# Fitting an antibody Fv to ribosomal protein uL18

The surface this antibody Fv covers on large ribosomal subunit protein uL18 is a stretch of β-sheet with its adjoining loops and helices. Aromatic and small aliphatic side chains lie there among histidines, arginines and a few acidic residues.

Target sequence: MKQTRTAARQSRHQRIRRKVKGTSDRPRLAVFRSHQHIYAQVIDDTRHHTLVAASSLEPELRQKLGKGSTCAASIAVGRLIAERAKAAGIERVVFDRGGNIYHGRVKALADAAREGGLDF

Starting Fv: VH: EVQLVQSGAEVKKPGESLKISCKGSGYTPDIQLIGWVRQMPGKGLEWMGLIFIPLSPPEYSPSFQGQVTISADKSITTAYLQWSSLKASDTAMYYCARQSKGGTARYDSWGQGTLVTVSS VL: DIVMTQTPLSSPVTLGQPASISCRSSQSLLDSDGDTVLSWLQQRPGQPPRLLIYEASNRFSGVPDRFSGSGAGTDFTLKISRVEAEDVGVYYCMQGVQAPSTFGGGTKVEIK

Modelled complex:
């Protein structure tokens, strides 16, 4: 009966690792997790530097949310990274989920960034 | 091809300050989450904390909160571990490690270590 | 804090024979995203740790297939199917489901 988790594990084990690359016109949105916080950055891979970043550790978000490990914190970081990207003239990104399944905190951040106006 | 290079071994006296470094090389946009791990002589590994280089507020293990300072310089992709006043009990090997963007506490690249010896 | 208990503390093994290392956690290592956050590290004498296994059972790139991980919940196992001389060292399990991240006490594998 309980078979979906075994299949998911096998799928992740066999997944071909693919390196997502961004450009100046379509930078890479990368997400990093810890058990306490979530982090995002938008990267121009052609110039090897970060254009904008956001995290649940930032005082304004920490003050508002309390905990950085929740889906609510991920939504807030997604909104913030989208806001900062747009202020920097970035409208389109390529999403780099780093080999994670598109669910949980990663999904919450990405969906919020889309709702905030990033095209990907 | 990501490498982490730590500063050299240190011999110090109690009460002295110390700042050790962990410099990332290779594709530096992939070197954004750096953790610090202590290994006391003859002992196991202890997680000290983690820093997201682009924004620089660190996460600390409660055991190390207030005992050390973790910081970063994003312009040179370098994380730091710092003591304001060393104790003999700080004698240990200190490692830095990159946390993969794909998983929490997944440290897939390690520095060579910095031996800190504190003795009278 | 999640306590990670490894057994045995020392595992002397004849070359070519298997080794098995157990890691037990005080709480489930399944996180809120549905991932089992258990890694195995190897530390050879005089070297930094290196990642062998992540998410309980996935071999990291470049790790020989004689290393395998298994387990779920609170009970995990690292196996070396045929121990080679280069496998001498200390092996650690590590959890990343709850802050602070914590390690097992280590298992020394050595050739007898």
């Amino acid at each position: 009966m309980k078979q979906t988790r075994t299949a998911a594990r096998q799928s992740r084990h066999q997944r071909i690792r693919r390196k997502v690359k961004g450009t100046s016109d379509r930078p890479r949105l990368a997400v990093f997790r810890s058990h306490q916080h979530i982090y995002a950055q938008v990267i121009d891979d052609t110039r090897h530097h970060t254009l904008v970043a956001a995290s649940s550790l930032e005082p304004e978000l920490r003050q508002k949310l309390g905990k950085g490990s929740t889906c609510a914190a991920s939504i807030a970081v997604g909104r913030l990274i989208a806001e900062r990207a747009k202020a920097a003239g970035i409208e389109r990104v390529v999403f780099d989920r780093g080999g994670n399944i598109y669910h949980g905190r990663v999904k919450a951040l990405a969906d919020a960034a889309r709702e905030g106006g990033l095209d990907f | 091809e990501v490498q982490l290079v730590q500063s050299g071994a240190e011999v110090k006296k109690p009460g002295e300050s110390l700042k050790i470094s962990c410099k990332g090389s290779g594709y530096t946009p992939d070197i954004q989450l750096i953790g610090w791990v202590r290994q006391m002589p003859g002992k196991g590994l202890e997680w000290m904390g983690l820093i997201f280089i682009p924004l620089s507020p660190p996460e600390y293990s409660p055991s190390f909160q207030g005992q050390v300072t973790i910081s970063a310089d994003k312009s040179i992709t370098t994380a730091y571990l710092q003591w304001s006043s060393l104790k003999a009990s700080d004698t240990a090997m200190y490692y830095c490690a990159r946390q993969s963007k794909g998983g929490t506490a997944r440290y897939d690249s390690w520095g060579q270590g910095t031996l800190v010896t504190v003795s009278s | 804090d999640i306590v990670m208990t490894q057994t045995p503390l020392s595992s002397p093994v004849t070359l070519g024979q298997p080794a098995s290392i157990s890691c037990r956690s005080s709480q489930s290592l399944l996180d809120s995203d549905g991932d089992t956050v258990l890694s195995w590290l190897q530390q050879r004498p005089g070297q930094p740790p290196r990642l062998l296994i992540y998410e309980a059972s996935n071999r990291f790139s470049g790790v020989p297939d004689r290393f395998s991980g298994s387990g779920a919940g609170t009970d995990f196992t690292l196996k070396i199917s045929r121990v080679e001389a280069e496998d001498v060292g200390v092996y650690y399990c590590m959890q990343g489901v709850q802050a602070p991240s914590t390690f097992g006490g280590g298992t020394k594998v050595e050739i007898k």

Numbering runs sequentially along each chain, without an antibody numbering scheme. Binder residues are marked heavy or light, and all others belong to the target. Every structure and change in binding described here is predicted, not measured.

## 1. Heavy L33I

Heavy L33I is predicted to leave the stability of the complex unchanged. Leucine and isoleucine at this CDR-H1 position both rest against target F32 and Y39, so the aromatic patch appears to accept either branching pattern. The starting design remains the running best.

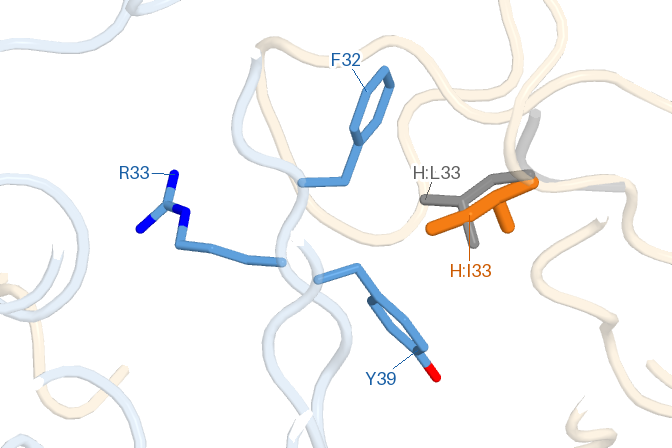
Heavy L33I beside target F32, R33 and Y39, with the old side chain gray, the new one orange and target residues blue. These views use one predicted model apiece and draw its polar contacts as dashes; some don't hold up in repeat predictions, and the text doesn't count them.

## 2. Heavy D30E

The complex bearing heavy D30E is expected to be about as tight as the running best. In CDR-H1, aspartate forms salt bridges with target K19 and R28. The longer glutamate keeps only the R28 bridge and approaches the like charge of target D96, at no evident cost. The swap is not kept.

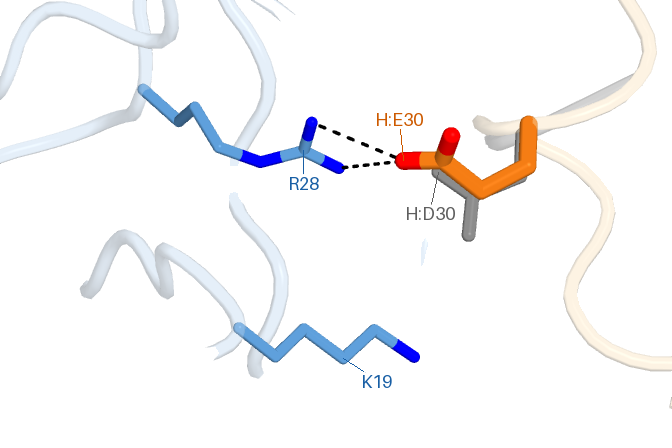
Heavy D30E with target K19 and R28.

## 3. Light G34K

For light G34K, the computed verdict is neutral. This CDR-L1 glycine only grazes target H103, and lysine finds no lasting partner, so little is lost or added. Glycine stays.

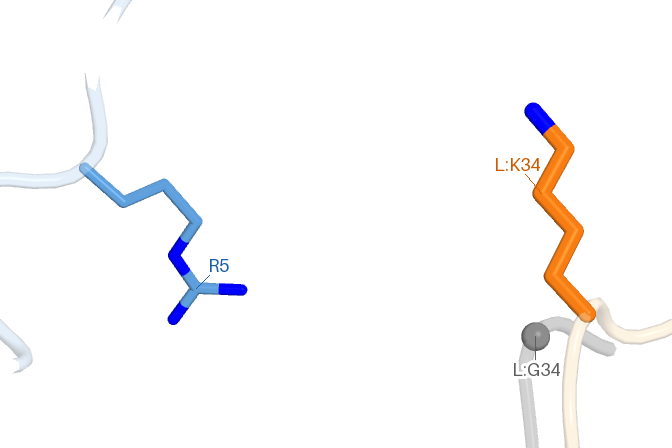
Light G34K with target R5.

## 4. Light N58Q

Light N58Q is predicted to be binding-neutral. The CDR-L2 asparagine brushes target H13, whereas glutamine, despite its extra reach, settles on nothing. The position seems peripheral, and the mutant is set aside.

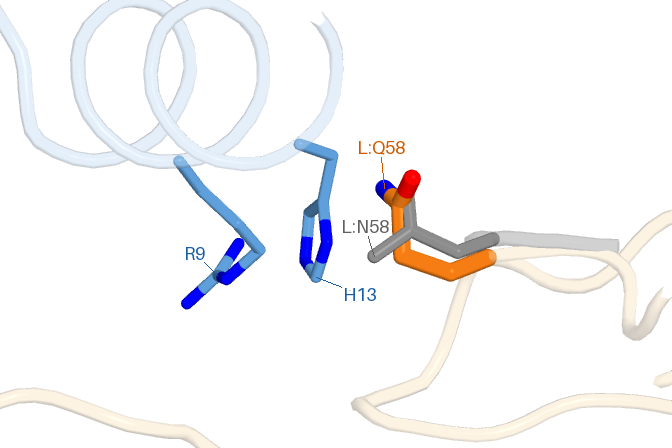
Light N58Q with target R9 and H13.

## 5. Heavy Y27D

Heavy Y27D leaves the modelled complex about as stable as before. The CDR-H1 tyrosine lies against target D45 and H48 and hydrogen-bonds to the side chain and backbone of D45. Aspartate exchanges all this for a salt bridge with target K19. The different chemistries may be of similar worth here, and tyrosine is retained.

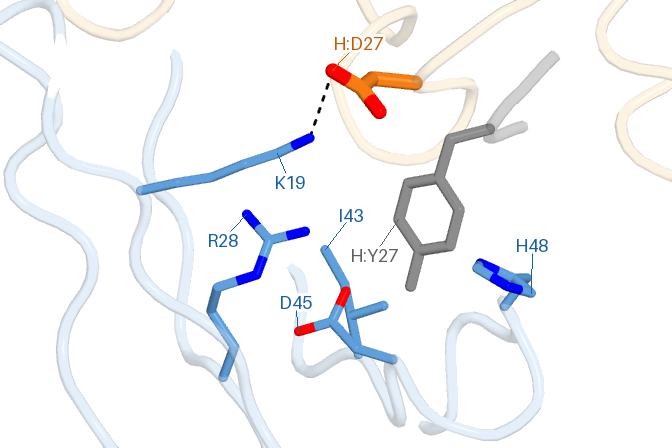
Heavy Y27D with target K19, R28, I43, D45 and H48.

## 6. Heavy L55F

With heavy L55F, the complex is expected to be no tighter or looser than the running best. Leucine in CDR-H2 spans target A53, A54, S55 and E58, while phenylalanine meets only E58. The contacts do not explain why the narrower footprint goes unpenalized. Leucine stays.

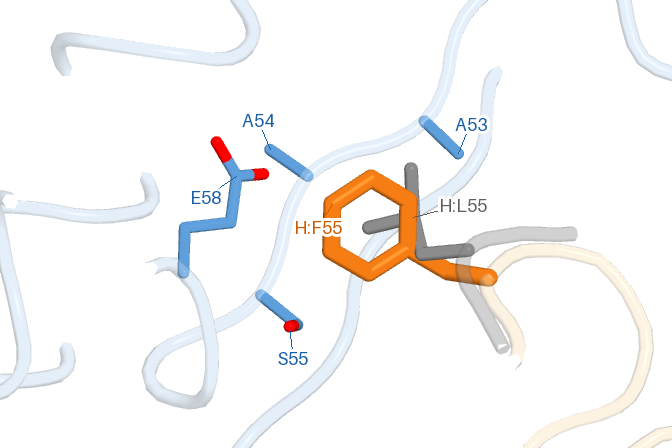
Heavy L55F with target A53, A54, S55 and E58.

## 7. Heavy P58W

The predicted verdict on heavy P58W is neutral. The CDR-H2 proline skims target L57, and tryptophan makes no persistent contact, but the binder shifts on the target. Heavy P29 gains a backbone hydrogen bond to target Q41, and heavy I31 meets target F32. Meanwhile, heavy Y27 loses its hold on target D45, and heavy D30 nears the like-charged target D96. These changes plausibly cancel, and the swap is dropped.

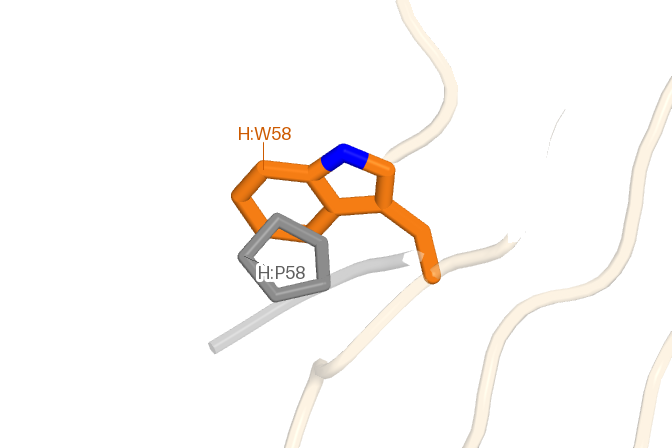
Heavy P58W, with no target residue near enough to be drawn.

## 8. Light S57D

Light S57D is computed to be binding-neutral. Serine in CDR-L2 has no regular partner, and aspartate only just reaches target R9. The opposite charges form no salt bridge, and the running best stands.

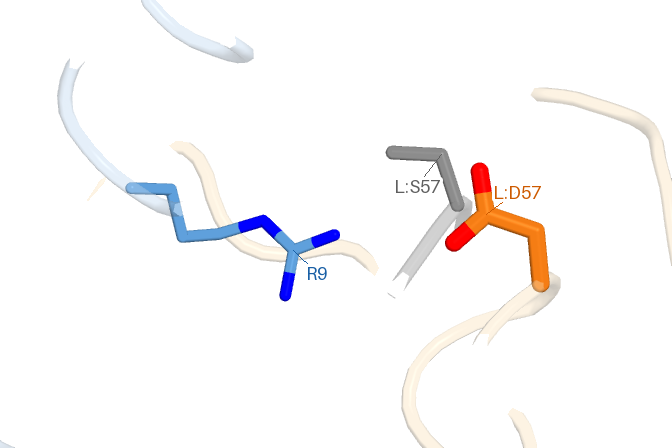
Light S57D with target R9.

## 9. Heavy P58T

Heavy P58T is predicted to stabilize the complex. Where proline only skimmed target L57, the threonine backbone hydrogen-bonds to target R62. Heavy P29 gains a backbone hydrogen bond to target Q41, and heavy F52 meets target S55. In exchange, heavy Y27 loses its bond to the target D45 backbone, heavy D30 its bridge to target R28, and heavy L33 its contact with target F32.

Removing proline is not sufficient, since tryptophan does that too. The smaller threonine may let the backbone settle where R62 can reach it. This mutant becomes the running best.

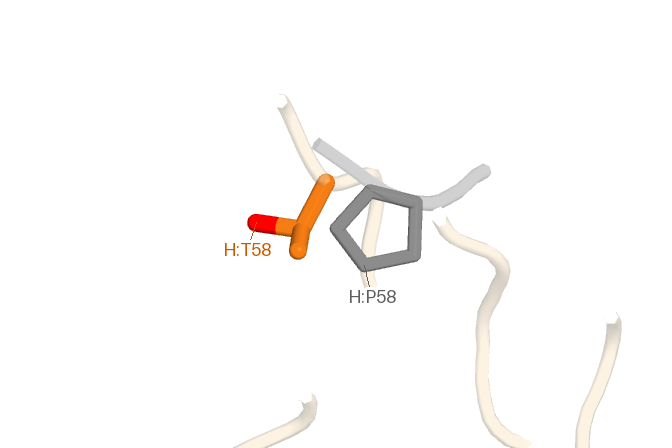
Heavy P58T, with no target residue near enough to be drawn.

## 10. Heavy P29D

The complex bearing heavy P29D is predicted to be looser than the running best. This CDR-H1 proline nestles against target I43 and H48 while its backbone bonds to target Q41. Aspartate gives up those contacts for a salt bridge with target R28 and sits near the negative target D45. Heavy Y27 also loses its hydrogen bond to D45 and its contact with H48. The ion pair probably cannot repay the lost packing and added repulsion, so proline stays.

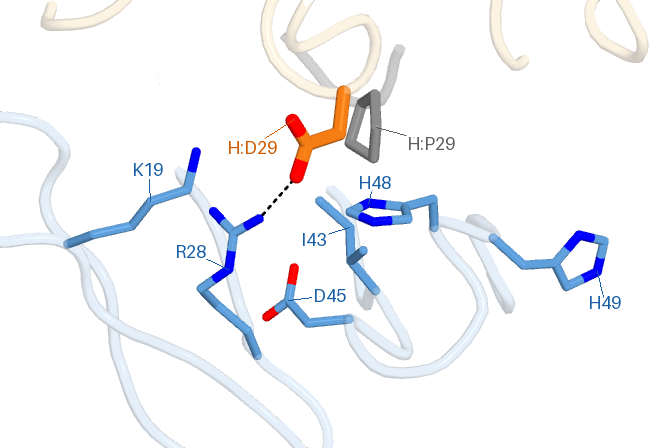
Heavy P29D with target K19, R28, I43, D45, H48 and H49.

## 11. Light S57D

For light S57D, now in the design carrying heavy P58T, the computed verdict is neutral. Aspartate again makes only glancing contact with target R9, where serine makes none. The swap is not carried forward.

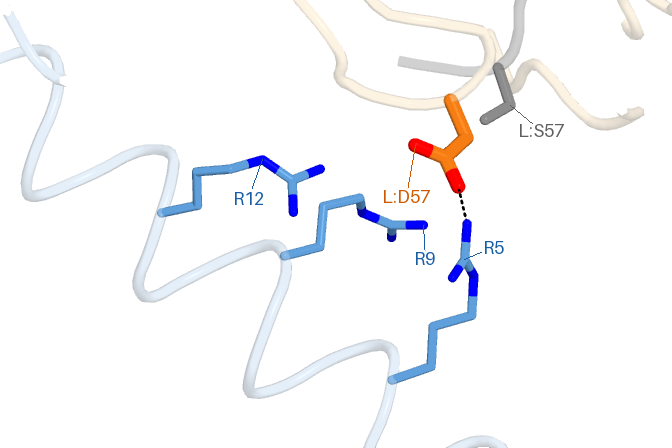
Light S57D with target R5, R9 and R12.

## 12. Light D33L

Light D33L is a predicted loss for binding. The CDR-L1 aspartate lies against target R33 and R105, forms salt bridges with both, and hydrogen-bonds to the R105 backbone. Leucine still touches R33 and makes a backbone hydrogen bond to target R5, but it cannot pair with a charge. These arginines appear to need an acidic partner, and aspartate is retained.

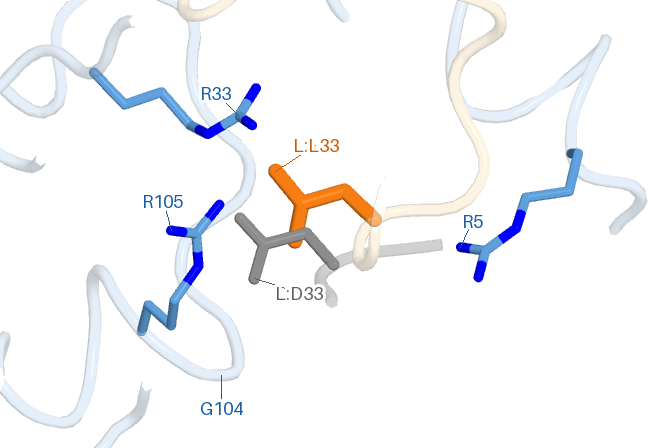
Light D33L with target R5, R33, G104 and R105.

## 13. Heavy P57V

Heavy P57V stabilizes the modelled complex. Proline at this CDR-H2 position contacts target L57 alone, whereas valine reaches both L57 and E58. Heavy L33 also regains its contact with target F32. A branched nonpolar side chain on a less constrained backbone may fit this surface more closely. The swap joins heavy P58T in the running best.

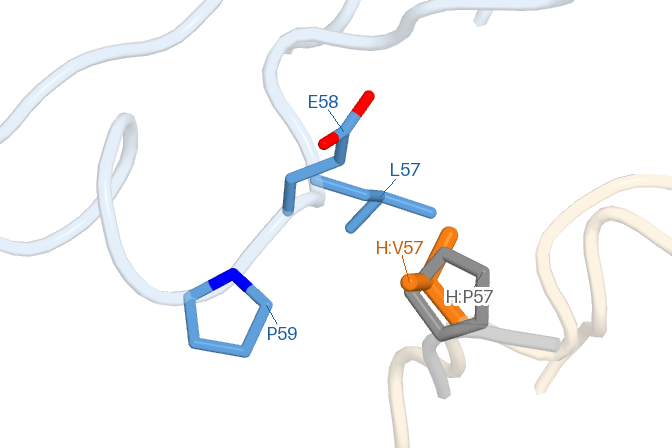
Heavy P57V with target L57, E58 and P59.

## 14. Light N58R

With light N58R, the complex is expected to be no different in strength from the running best. Asparagine now lightly touches target R9, and arginine, like glutamine earlier, forms no durable contact. This again suggests a position on the fringe of the interface. Asparagine stays.

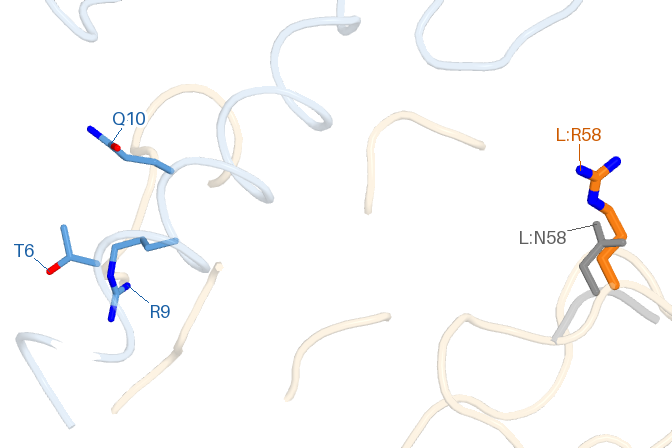
Light N58R with target T6, R9 and Q10.

## 15. Light G34D

The predicted verdict on light G34D is neutral. In the running best, the glycine backbone hydrogen-bonds to target R5. Aspartate instead lies against R5 and forms a salt bridge with it, while heavy P29 loses its bond to target Q41 and heavy Q32 its contact with target F32. The trade appears even, and the swap is dropped.

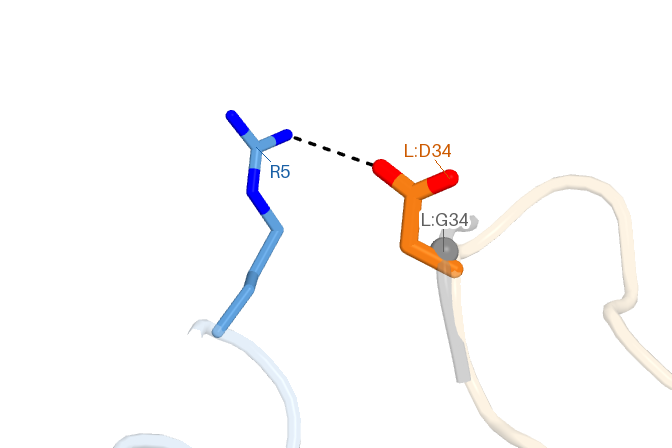
Light G34D with target R5.

## 16. Heavy K101P

Heavy K101P is a predicted gain for binding. The CDR-H3 lysine touches target F32 and forms a salt bridge with target D96, but lies close to the positive target R28. Proline keeps the F32 contact and sheds both charge interactions. New hydrogen bonds link heavy Q32 to target T50 and heavy E59 to target H35. Heavy T28 loses its bond to the target H48 backbone, and heavy Q32 and heavy T104 lose packing with target F32 and R33, respectively.

Relief of repulsion, perhaps helped by a stiffer loop, may outweigh the lost salt bridge. The swap is added to the running best.

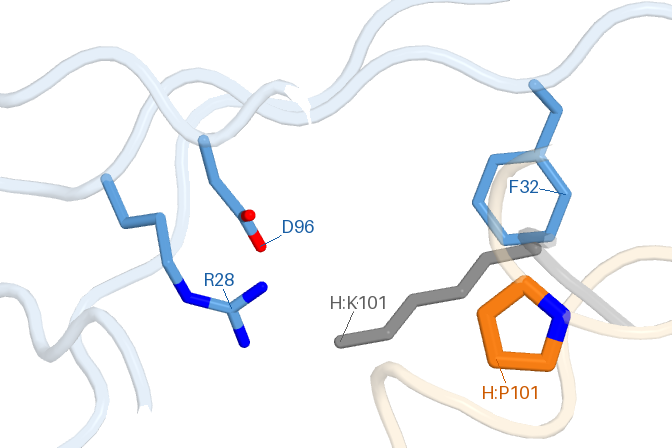
Heavy K101P with target R28, F32 and D96.

## 17. Heavy L50R

Heavy L50R is predicted to destabilize the complex. Leucine in CDR-H2 has only faint contact with target S34, H35, Y39 and L57. Arginine hydrogen-bonds to S34, H35 and Y39 and presses against H35. Heavy A105 also gains contact with target S34, and light S32 bonds to target R105. However, heavy W47 and heavy E59 both lose their hold on H35.

Arginine may displace better partners while burying a charge that is costly to strip of water. More contacts need not mean tighter predicted binding, and leucine stays.

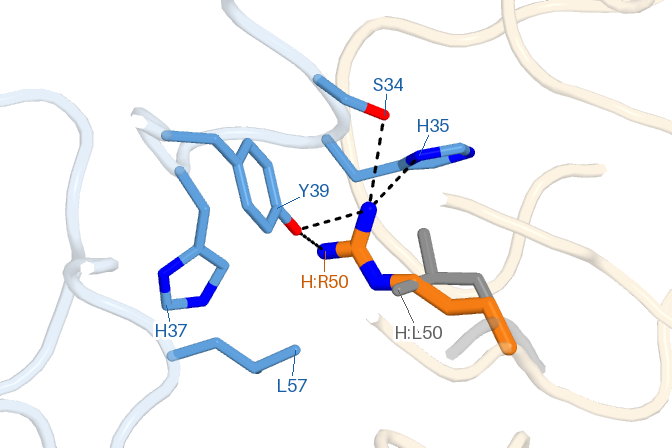
Heavy L50R with target S34, H35, H37, Y39 and L57.

## The final design and what the target favors

The best design of the series carries heavy P57V + P58T + K101P. It is predicted to bind far better than the starting Fv, and its interface is modelled with confidence.

Final Fv: VH: EVQLVQSGAEVKKPGESLKISCKGSGYTPDIQLIGWVRQMPGKGLEWMGLIFIPLSVTEYSPSFQGQVTISADKSITTAYLQWSSLKASDTAMYYCARQSPGGTARYDSWGQGTLVTVSS VL: DIVMTQTPLSSPVTLGQPASISCRSSQSLLDSDGDTVLSWLQQRPGQPPRLLIYEASNRFSGVPDRFSGSGAGTDFTLKISRVEAEDVGVYYCMQGVQAPSTFGGGTKVEIK

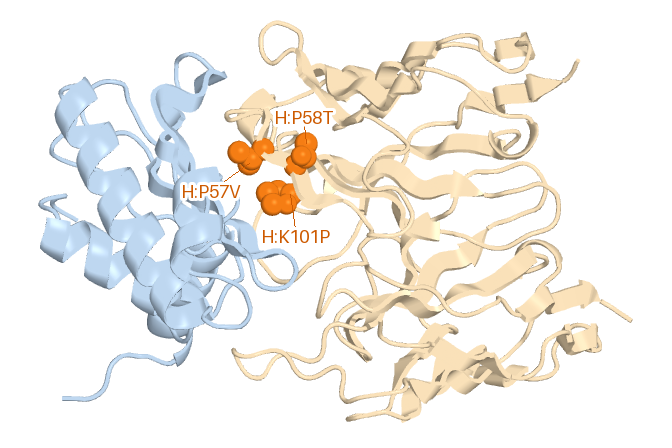
The whole final complex, with the target pale blue, the binder pale orange and the side chains of heavy P57V + P58T + K101P as orange spheres.

The predictions favor compact, uncharged heavy-chain residues across the sheet and its edge: proline at heavy 29 against target I43 and H48, leucine or isoleucine at heavy 33 against F32 and Y39, proline at heavy 101 against F32, and valine at heavy 57 against L57 and E58. Threonine suits heavy 58, where the backbone bonds to target R62. At the basic patch formed by target R33 and R105, they favor aspartate at light 33, flanked in the model by salt bridges from light D31 and light D35.

They disfavor aspartate at heavy 29 and lysine at heavy 101, each of which forms a salt bridge while approaching a like charge. They also disfavor arginine at heavy 50 and leucine in place of light D33. The swaps tried at light 34, 57 and 58 make little predicted difference, so charge appears most useful where it meets target R33 and R105.